Stepwise edits to a minibinder against Rpo4

The target was DNA-directed RNA polymerase subunit Rpo4 from the Asgard group.

Target sequence: MPKEIISEEEVTLPQVKKLLAQRSKEGELSFQQSITLEHASTFSRLAPAASTKLVDRLLKKYEVSRAQAVQIVNIAPTTVEELKSILDARSANLTDEQMIEIVDLVIKSRS

Starting binder sequence: SPPSSAELRREFERLLRRNGLGFLLDARDEYDDEEFNREFDRAFALFERAARVIGPERALRVFFAKMANYLERSR

This is the structural model for those sequences.
Amino acid sequence: MPKEIISEEEVTLPQVKKLLAQRSKEGELSFQQSITLEHASTFSRLAPAASTKLVDRLLKKYEVSRAQAVQIVNIAPTTVEELKSILDARSANLTDEQMIEIVDLVIKSRS
Amino acid sequence: SPPSSAELRREFERLLRRNGLGFLLDARDEYDDEEFNREFDRAFALFERAARVIGPERALRVFFAKMANYLERSR
Repeated sequence: MPKEIISEEEVTLPQVKKLLAQRSKEGELSFQQSITLEHASTFSRLAPAASTKLVDRLLKKYEVSRAQAVQIVNIAPTTVEELKSILDARSANLTDEQMIEIVDLVIKSRS
Repeated sequence: SPPSSAELRREFERLLRRNGLGFLLDARDEYDDEEFNREFDRAFALFERAARVIGPERALRVFFAKMANYLERSR
């Protein structure tokens, strides 16, 4: 039986907005969920389609977890230092060159 | 020198209130929910690490993104 935390299924902020909006149509949101829904767009940096595409690209090209890929997309780092600040210390499989590539992908995805 | 944890906590709380998210602070202080408290503290730890590099205003996104994911799936 699954008692484990579902952190491996983290989603982008546009997806959080989509899920909560759909749940609101099916029933009432809690107070905290309602405020989360209101703020999800404020904290989003990429459009929904771009967010989904970038997560998928990161997972296919690099040795990053889904949680890391989602966090990269949600934060949208524009420098390697910013990227390092949000990655776990255990991201030892990314080279400096790969981090530069990821930042470039993020920058391009924001347009 | 880098900001102390206390300085970062103070700025974090100010930013949460300014962004209409102060209810999360009230819940952490008053609500005895072990899972919520654990997730809040974990999200704050991520904020603290990021804030030392990108500043607390931008780092608030790290906290919010983590908490939003938890709150979306909680009942």

All structures and outcomes below were predicted by computation, and none was tested experimentally.

Round 1 changed binder Asn19 to Ala, Leu21 to Ile, Ala65 to Pro and Leu71 to Met. On the target, Asn19 had touched His39, Leu21 had met His39 and Phe43, Ala65 had met Leu13 and Asn74, and Leu71 had met Gln32 and Gln33. Introducing these edits gave far looser predicted binding, and the starting design remained the running best. No reliable binding arrangement emerged. Proline may have disrupted binder helix 4, although its effect was not isolated.

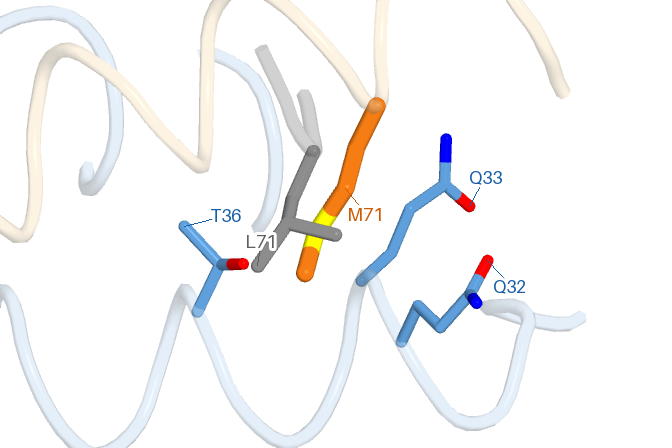
Leu71 to Met near target Gln32, Gln33 and Thr36, with the old side chain gray, the new one orange and target residues blue. The close-ups each come from a single predicted structure, whose polar contacts are dashed; the discussion ignores those that don't recur across predictions.

Round 2 changed Arg75, the binder's terminal residue, to Met. The arginine had lain near the like charge of target Arg23. The edit likely disfavored complex formation strongly and was dropped. The binder could not be placed with confidence, so the contacts did not explain why removing an apparent repulsion was costly.

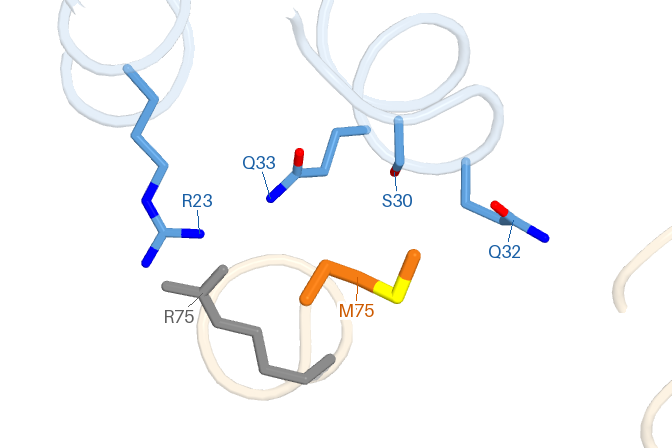
Arg75 to Met, with target Arg23, Ser30, Gln32 and Gln33.

Round 3 changed Ser74 to Pro in the binder's tail, where the serine backbone had hydrogen-bonded to target Gln33. This edit weakened predicted affinity and was not kept. Pro74 only grazed target Arg23, and binder Leu71 also lost its bond to Gln33. Farther away, binder Leu21 and Leu60 left target Phe43. Proline's constrained backbone may have shifted how the binder sat.

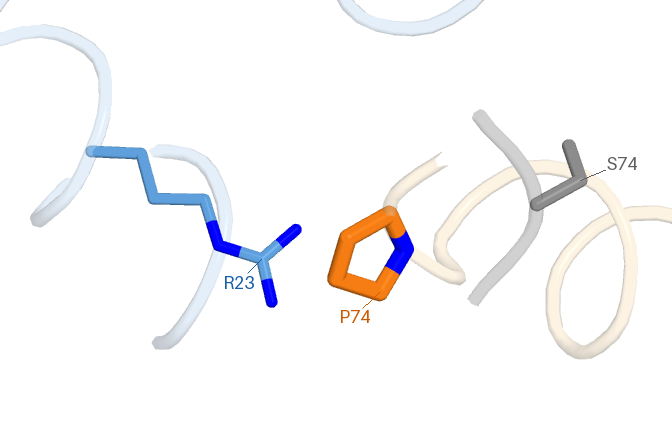
Ser74 to Pro near target Arg23, with the old binder laid onto the new pose.

Round 4 changed Ser74 to Ala, again at the residue bonded to target Gln33. In predicted binding, the variant was on par with the running best, which stayed in place. Ala74 preserved the backbone hydrogen bond, suggesting that the serine hydroxyl contributed little.

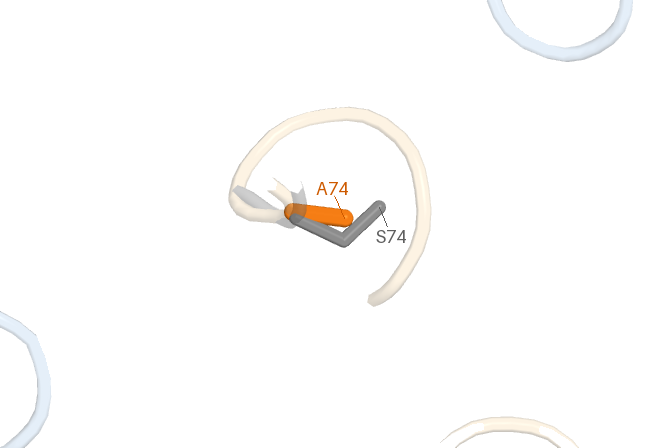
Ser74 to Ala, with no target residue close enough to be drawn.

Round 5 changed Arg61 to Trp in binder helix 4. The arginine had packed against target Phe43, Ile75 and the like-charged Arg45, hydrogen-bonded to the Ile75 backbone and formed a salt bridge with Glu82. With tryptophan introduced, modelled binding became far looser, and the edit was discarded. No dependable pose was found. A rigid, uncharged ring probably could not reproduce arginine's combination of reach and polar bonding.

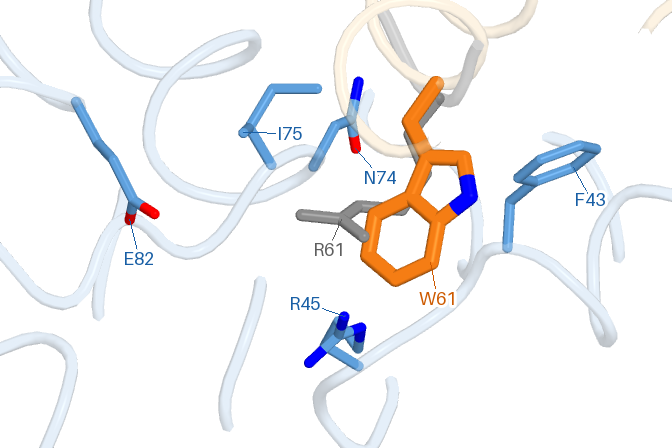
Arg61 to Trp, with target Phe43, Arg45, Asn74, Ile75 and Glu82.

Round 6 changed Glu72 to Ala in helix 4. The glutamate had rested against target Val16, Leu19 and Leu20, and held Arg23 through a salt bridge and a backbone hydrogen bond. The edit was predicted to favor complex formation, and the variant became the running best. Ala72 gave up the salt bridge but kept the backbone bond and the contacts with Val16 and Leu20. Binder Arg73 gained hydrogen bonds to the backbone of target Ser7, Glu8 and Glu9. A small nonpolar residue presumably suited this hydrophobic patch better than a carboxylate, which is costly to shield from water.

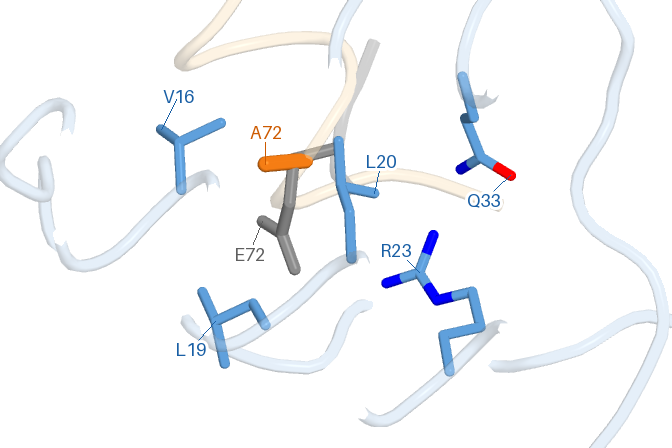
Glu72 to Ala, with target Val16, Leu19, Leu20, Arg23 and Gln33.

Round 7 changed Ala27 to Glu in binder helix 2, where alanine had scarcely reached target Gln32. The edit left predicted affinity about as it was and was not adopted. Glu27 did pack against Gln32, but the added contact apparently offered little net benefit.

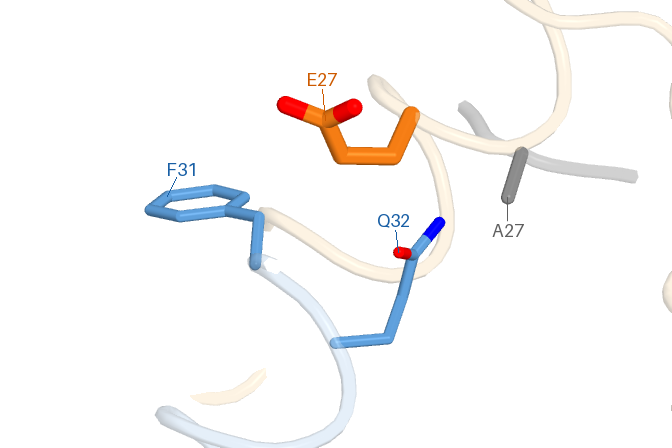
Ala27 to Glu, with target Phe31 and Gln32.

Round 8 changed binder Phe23 to Gln, Ala27 to His, Arg61 to Asp and Asn69 to His. Phe23 had covered target Phe31, Gln32 and Ile35, and Ala27 had brushed Gln32. Arg61 had engaged target Phe43 and Glu82, while Asn69 had contacted target Glu10 and Val11. In modelled binding, the variant was far inferior to the running best and was set aside. Its placement was uncertain. Lost aromatic packing and an acid facing Glu82 were plausible causes, but could not be separated from the other edits.

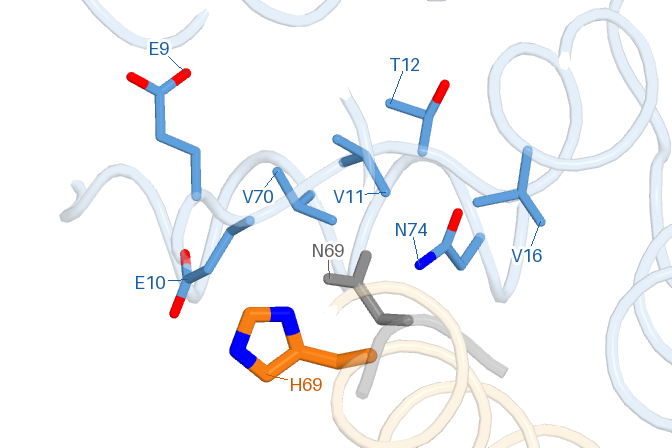
Asn69 to His, with target residues including Glu9, Glu10, Val11 and Thr12.

Round 9 changed Arg75 to Trp. In the running best, this arginine had made only glancing contact with target Pro2, Arg23 and Gln33. Introducing tryptophan loosened predicted binding, so arginine stayed. Trp75 packed against target Glu4, Arg23 and Gln33, but binder Leu71 and Ala72 lost their backbone bonds to Gln33 and Arg23, respectively. Making room for the ring may have displaced the end of helix 4.

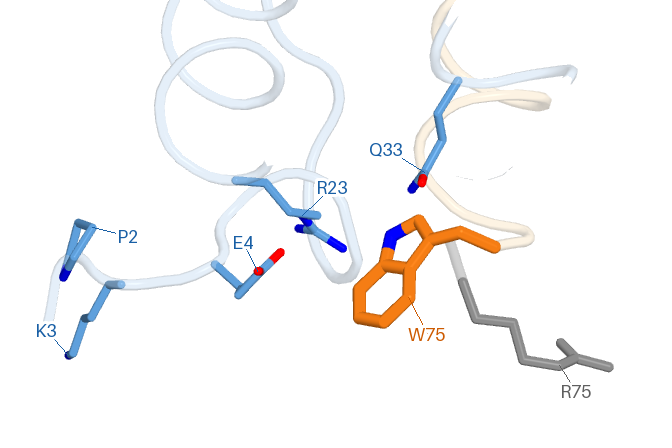
Arg75 to Trp, with target Pro2, Lys3, Glu4, Arg23 and Gln33.

Round 10 changed Ser74 to Asp. The serine backbone had by then been bonded to both target Arg23 and Gln33. The edit likely disfavored complex formation and was rejected. Asp74 kept only the Gln33 bond, and binder Arg73 lost its hydrogen bonds to target Ser7 and Glu9. A negative charge was perhaps poorly tolerated near this acidic stretch of the target.

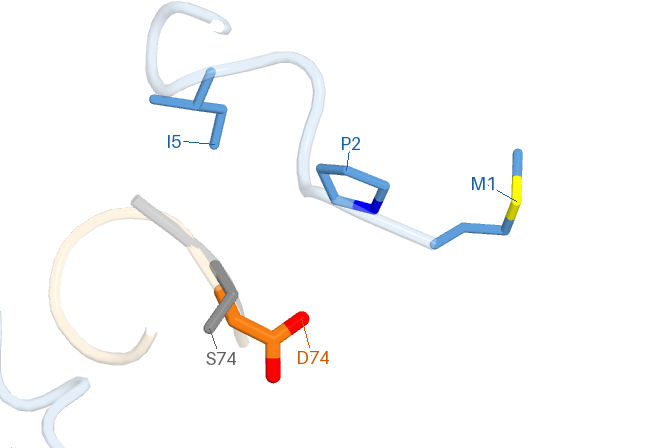
Ser74 to Asp, with target Met1, Pro2 and Ile5.

Round 11 changed Ala65 to Gln in helix 4, where alanine had sat against target Asn74. The edit weakened computed affinity and was not retained. Gln65 touched target Gln71, Asn74 and Ile75 and hydrogen-bonded to Asn74, yet binder Ala72 lost its bond to target Arg23. The longer side chain may have wedged the helix out of its preferred position.

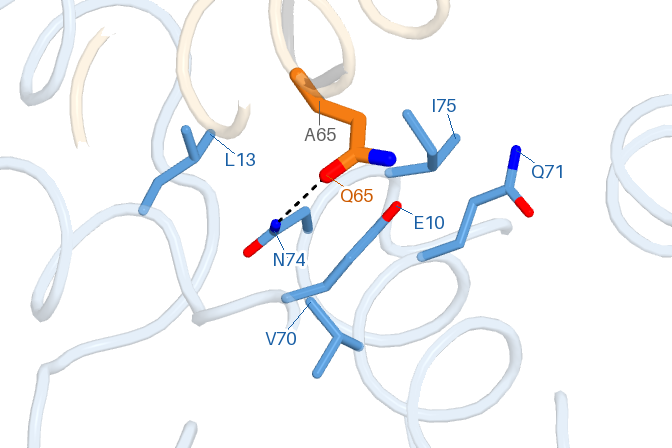
Ala65 to Gln, with target residues including Leu13, Gln71, Asn74 and Ile75.

Round 12 changed Ile54 to Met in binder helix 3. The isoleucine had leaned on target Glu82. In predicted binding, the variant was superior to the running best and replaced it. Met54 reached target Ile75 as well as Glu82. Binder Val53 also gained contact with Glu82, and binder Arg49 bonded to the backbone of target Lys84 and Ser85. The flexible, unbranched methionine probably let helix 3 settle more closely against the target.

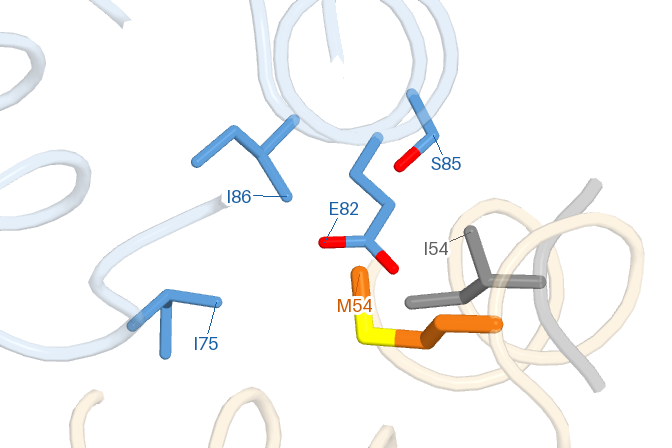
Ile54 to Met, with target Ile75, Glu82, Ser85 and Ile86.

Round 13 changed Val62 to Ala in helix 4, where valine had touched target Ile75. Introducing alanine gave tighter predicted binding, and the edit was carried forward. Ala62 still touched Ile75, while binder Leu46 gained packing against target Ile86. Trimming the branched side chain may have allowed the neighboring hydrophobic surfaces to meet.

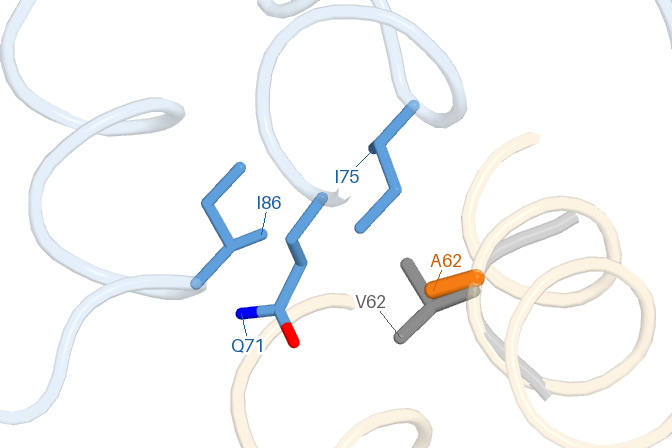
Val62 to Ala, with target Gln71, Ile75 and Ile86.

Round 14 changed Asn69 to Trp in helix 4. The asparagine had lain against target Glu10 and Val11 and hydrogen-bonded to the Val11 backbone. The edit was predicted to disfavor complex formation and was dropped. Trp69 spread across target Glu9, Glu10 and Val11 without making that bond. Binder Arg61 lost contact with target Ile75, and binder Ala72 with target Val16. Broader coverage apparently did not compensate for a well-placed amide.

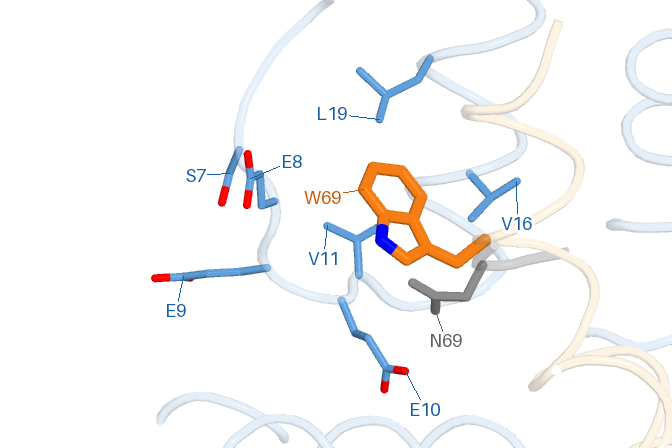
Asn69 to Trp, with target residues including Glu9, Glu10, Val11 and Val16.

Round 15 changed binder Ala27 to Glu, Leu71 to His, Arg73 to Lys and Ser74 to Gln. Ala27 had skimmed target Gln32, Leu71 had packed against it, and the backbones of Leu71 and Ser74 had bonded to target Gln33. Arg73 had bonded along the target backbone from Ile6 to Glu9 and formed a salt bridge with Glu10. Together, the edits improved predicted affinity, and all four entered the running best.

Glu27 hydrogen-bonded to target Gln32, His71 preserved the leucine's contacts, and the Gln74 backbone bonded to target Arg23 and Gln33. Lys73 lacked the salt bridge but packed against target Ile5 and Ser7 and kept a bond to Glu9. No single edit could be credited, and Ala27 to Glu alone had made little difference earlier.

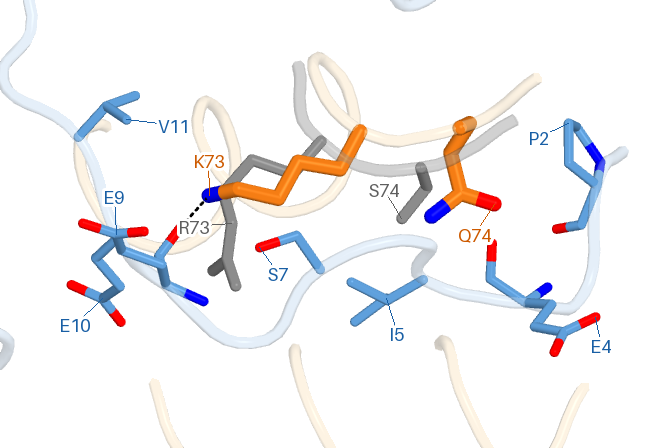
Arg73 to Lys and Ser74 to Gln, with target residues including Ile5, Ser7, Glu9 and Glu10.

Round 16 changed Phe64 to His in helix 4. The phenyl ring had nestled among target Leu13, Thr36, His39, Ala40 and Phe43. In computed binding, the variant was inferior to the running best, so phenylalanine remained. His64 kept the other contacts but no longer reached Thr36 or Ala40. The smaller, more polar ring probably filled this largely hydrophobic pocket less well.

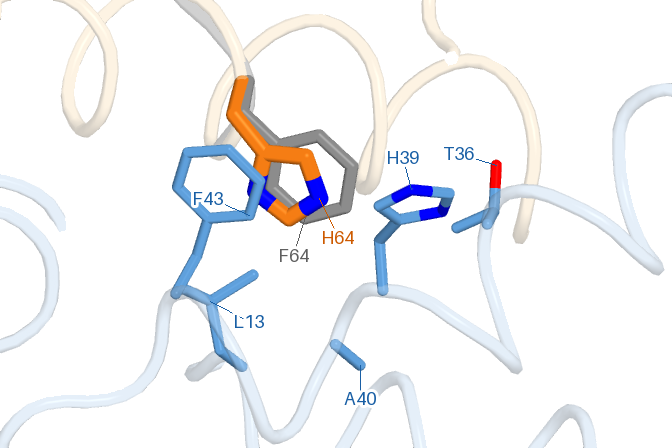
Phe64 to His, with target Leu13, Thr36, His39, Ala40 and Phe43.

Round 17 changed binder Arg49 to Met, Arg58 to Leu, Leu60 to Asp and Ala62 to Val. On the target, these residues had respectively bonded to the Ser85 backbone, formed a salt bridge with Glu82, touched Phe43 and touched Ile75. With the edits introduced, predicted binding was far looser, and none was kept. The complex had no trustworthy geometry. Removing both polar links, placing a charge beside Phe43 and restoring the less favorable valine could each have contributed.

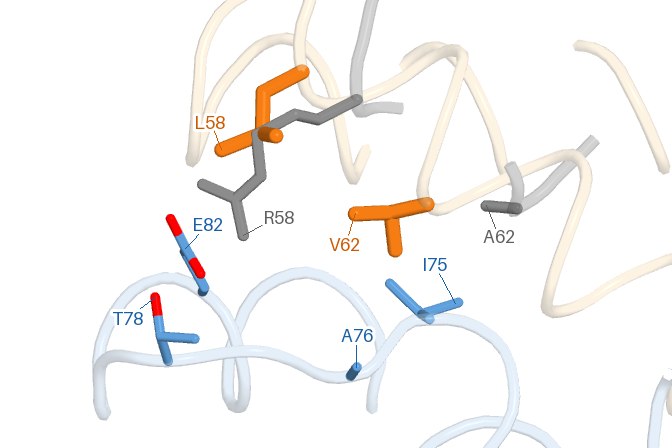
Arg58 to Leu and Ala62 to Val near target Ile75, Ala76, Thr78 and Glu82, with the variant laid onto the earlier design's pose.

Round 18 changed binder Arg61 to Tyr, Lys66 to Met, Lys73 to Glu and Gln74 to Asn. Arg61 had contacted target Phe43, Arg45, Asn74 and Ile75, and Lys66 had formed a salt bridge with target Glu10. Lys73 had engaged target Ile5, Ser7 and Glu9, and Gln74 had bonded to target Arg23 and Gln33. The combination likely disfavored complex formation greatly and was discarded.

Of those target partners, Tyr61 retained only Phe43 and Arg45, and Glu73 only Ser7. Met66 merely grazed target Gln71, and binder Asn74 made no consistent contact. Losing positive charge beside the target's acidic loop was a plausible cause, though the edits were not tested separately.

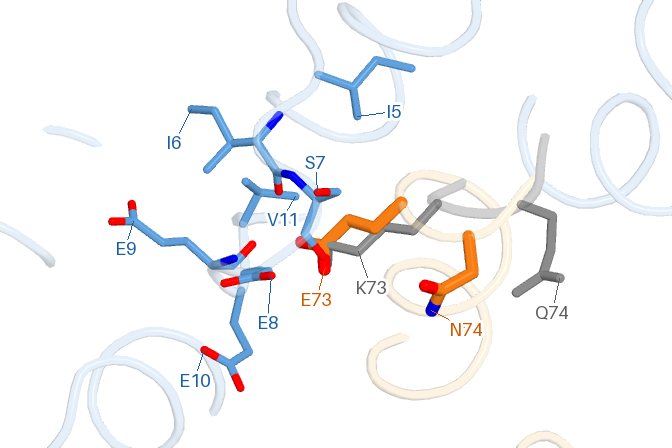
Lys73 to Glu and Gln74 to Asn, with target residues Ile5 through Val11.

Round 19 changed Ala68 to His in helix 4, where alanine had lightly touched target Leu13, Val16 and Thr36. The edit sharply weakened predicted affinity and was rejected. His68 packed against target Leu13, Thr36, His39 and Ala40, all partners of binder Phe64. Phe64 in turn lost Leu13, and binder Leu21 and Leu60 lost target Phe43. The added ring probably crowded an already occupied pocket.

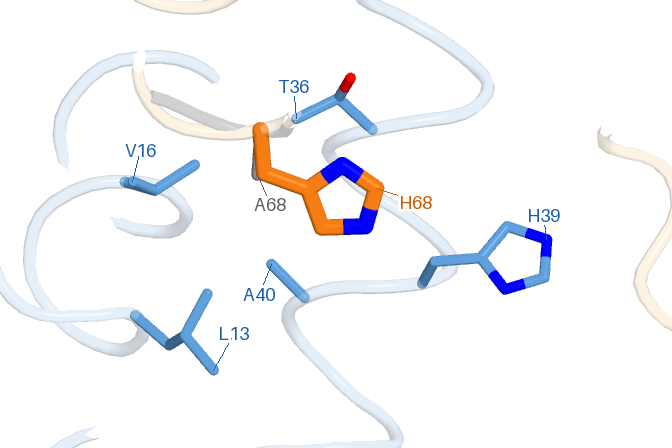
Ala68 to His, with target Leu13, Val16, Thr36, His39 and Ala40.

The best design overall came from round 15. It carried Ala27 to Glu, Ile54 to Met, Val62 to Ala, Leu71 to His, Glu72 to Ala, Arg73 to Lys and Ser74 to Gln. It was predicted to bind far better than the starting design, with a confidently modelled interface.

Final binder sequence: SPPSSAELRREFERLLRRNGLGFLLDERDEYDDEEFNREFDRAFALFERAARVMGPERALRAFFAKMANYHAKQR

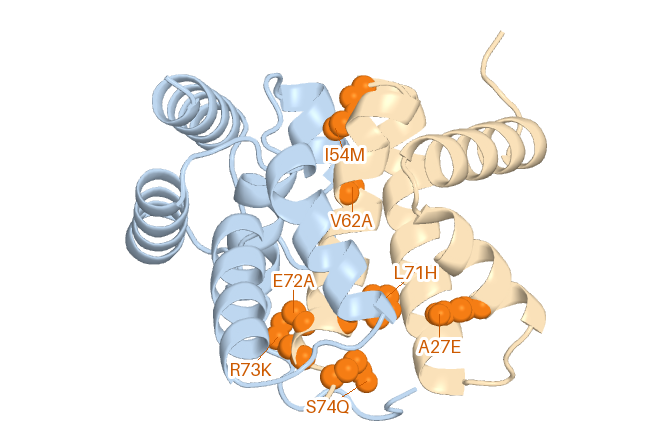
The whole final complex, with the target pale blue, the binder pale orange and side chains that differ from the start as orange spheres.

The predictions favored a binder whose helix 4 fitted closely against Rpo4, with Phe64 filling the pocket between target Leu13 and Phe43 and small residues at binder positions 62, 65, 68 and 72. Binder Leu21, Phe23 and Leu60 extended the hydrophobic contact, and a flexible Met54 was preferred beside target Ile75. The favored designs kept binder Arg61 near target Phe43, the Asn69 amide at the backbone of target Val11, and tail backbone bonds to target Arg23 and Gln33. They also had positive residues at binder position 58, facing target Glu82, and at 66 and 73, facing the acidic loop around target Glu10, although these were only edited in groups. The predictions disfavored added bulk at binder positions 65 and 68, histidine at 64, tryptophan at 61 or 69, proline or aspartate at 74, and hydrophobic replacements for Arg75, even where the new side chain gained contacts of its own.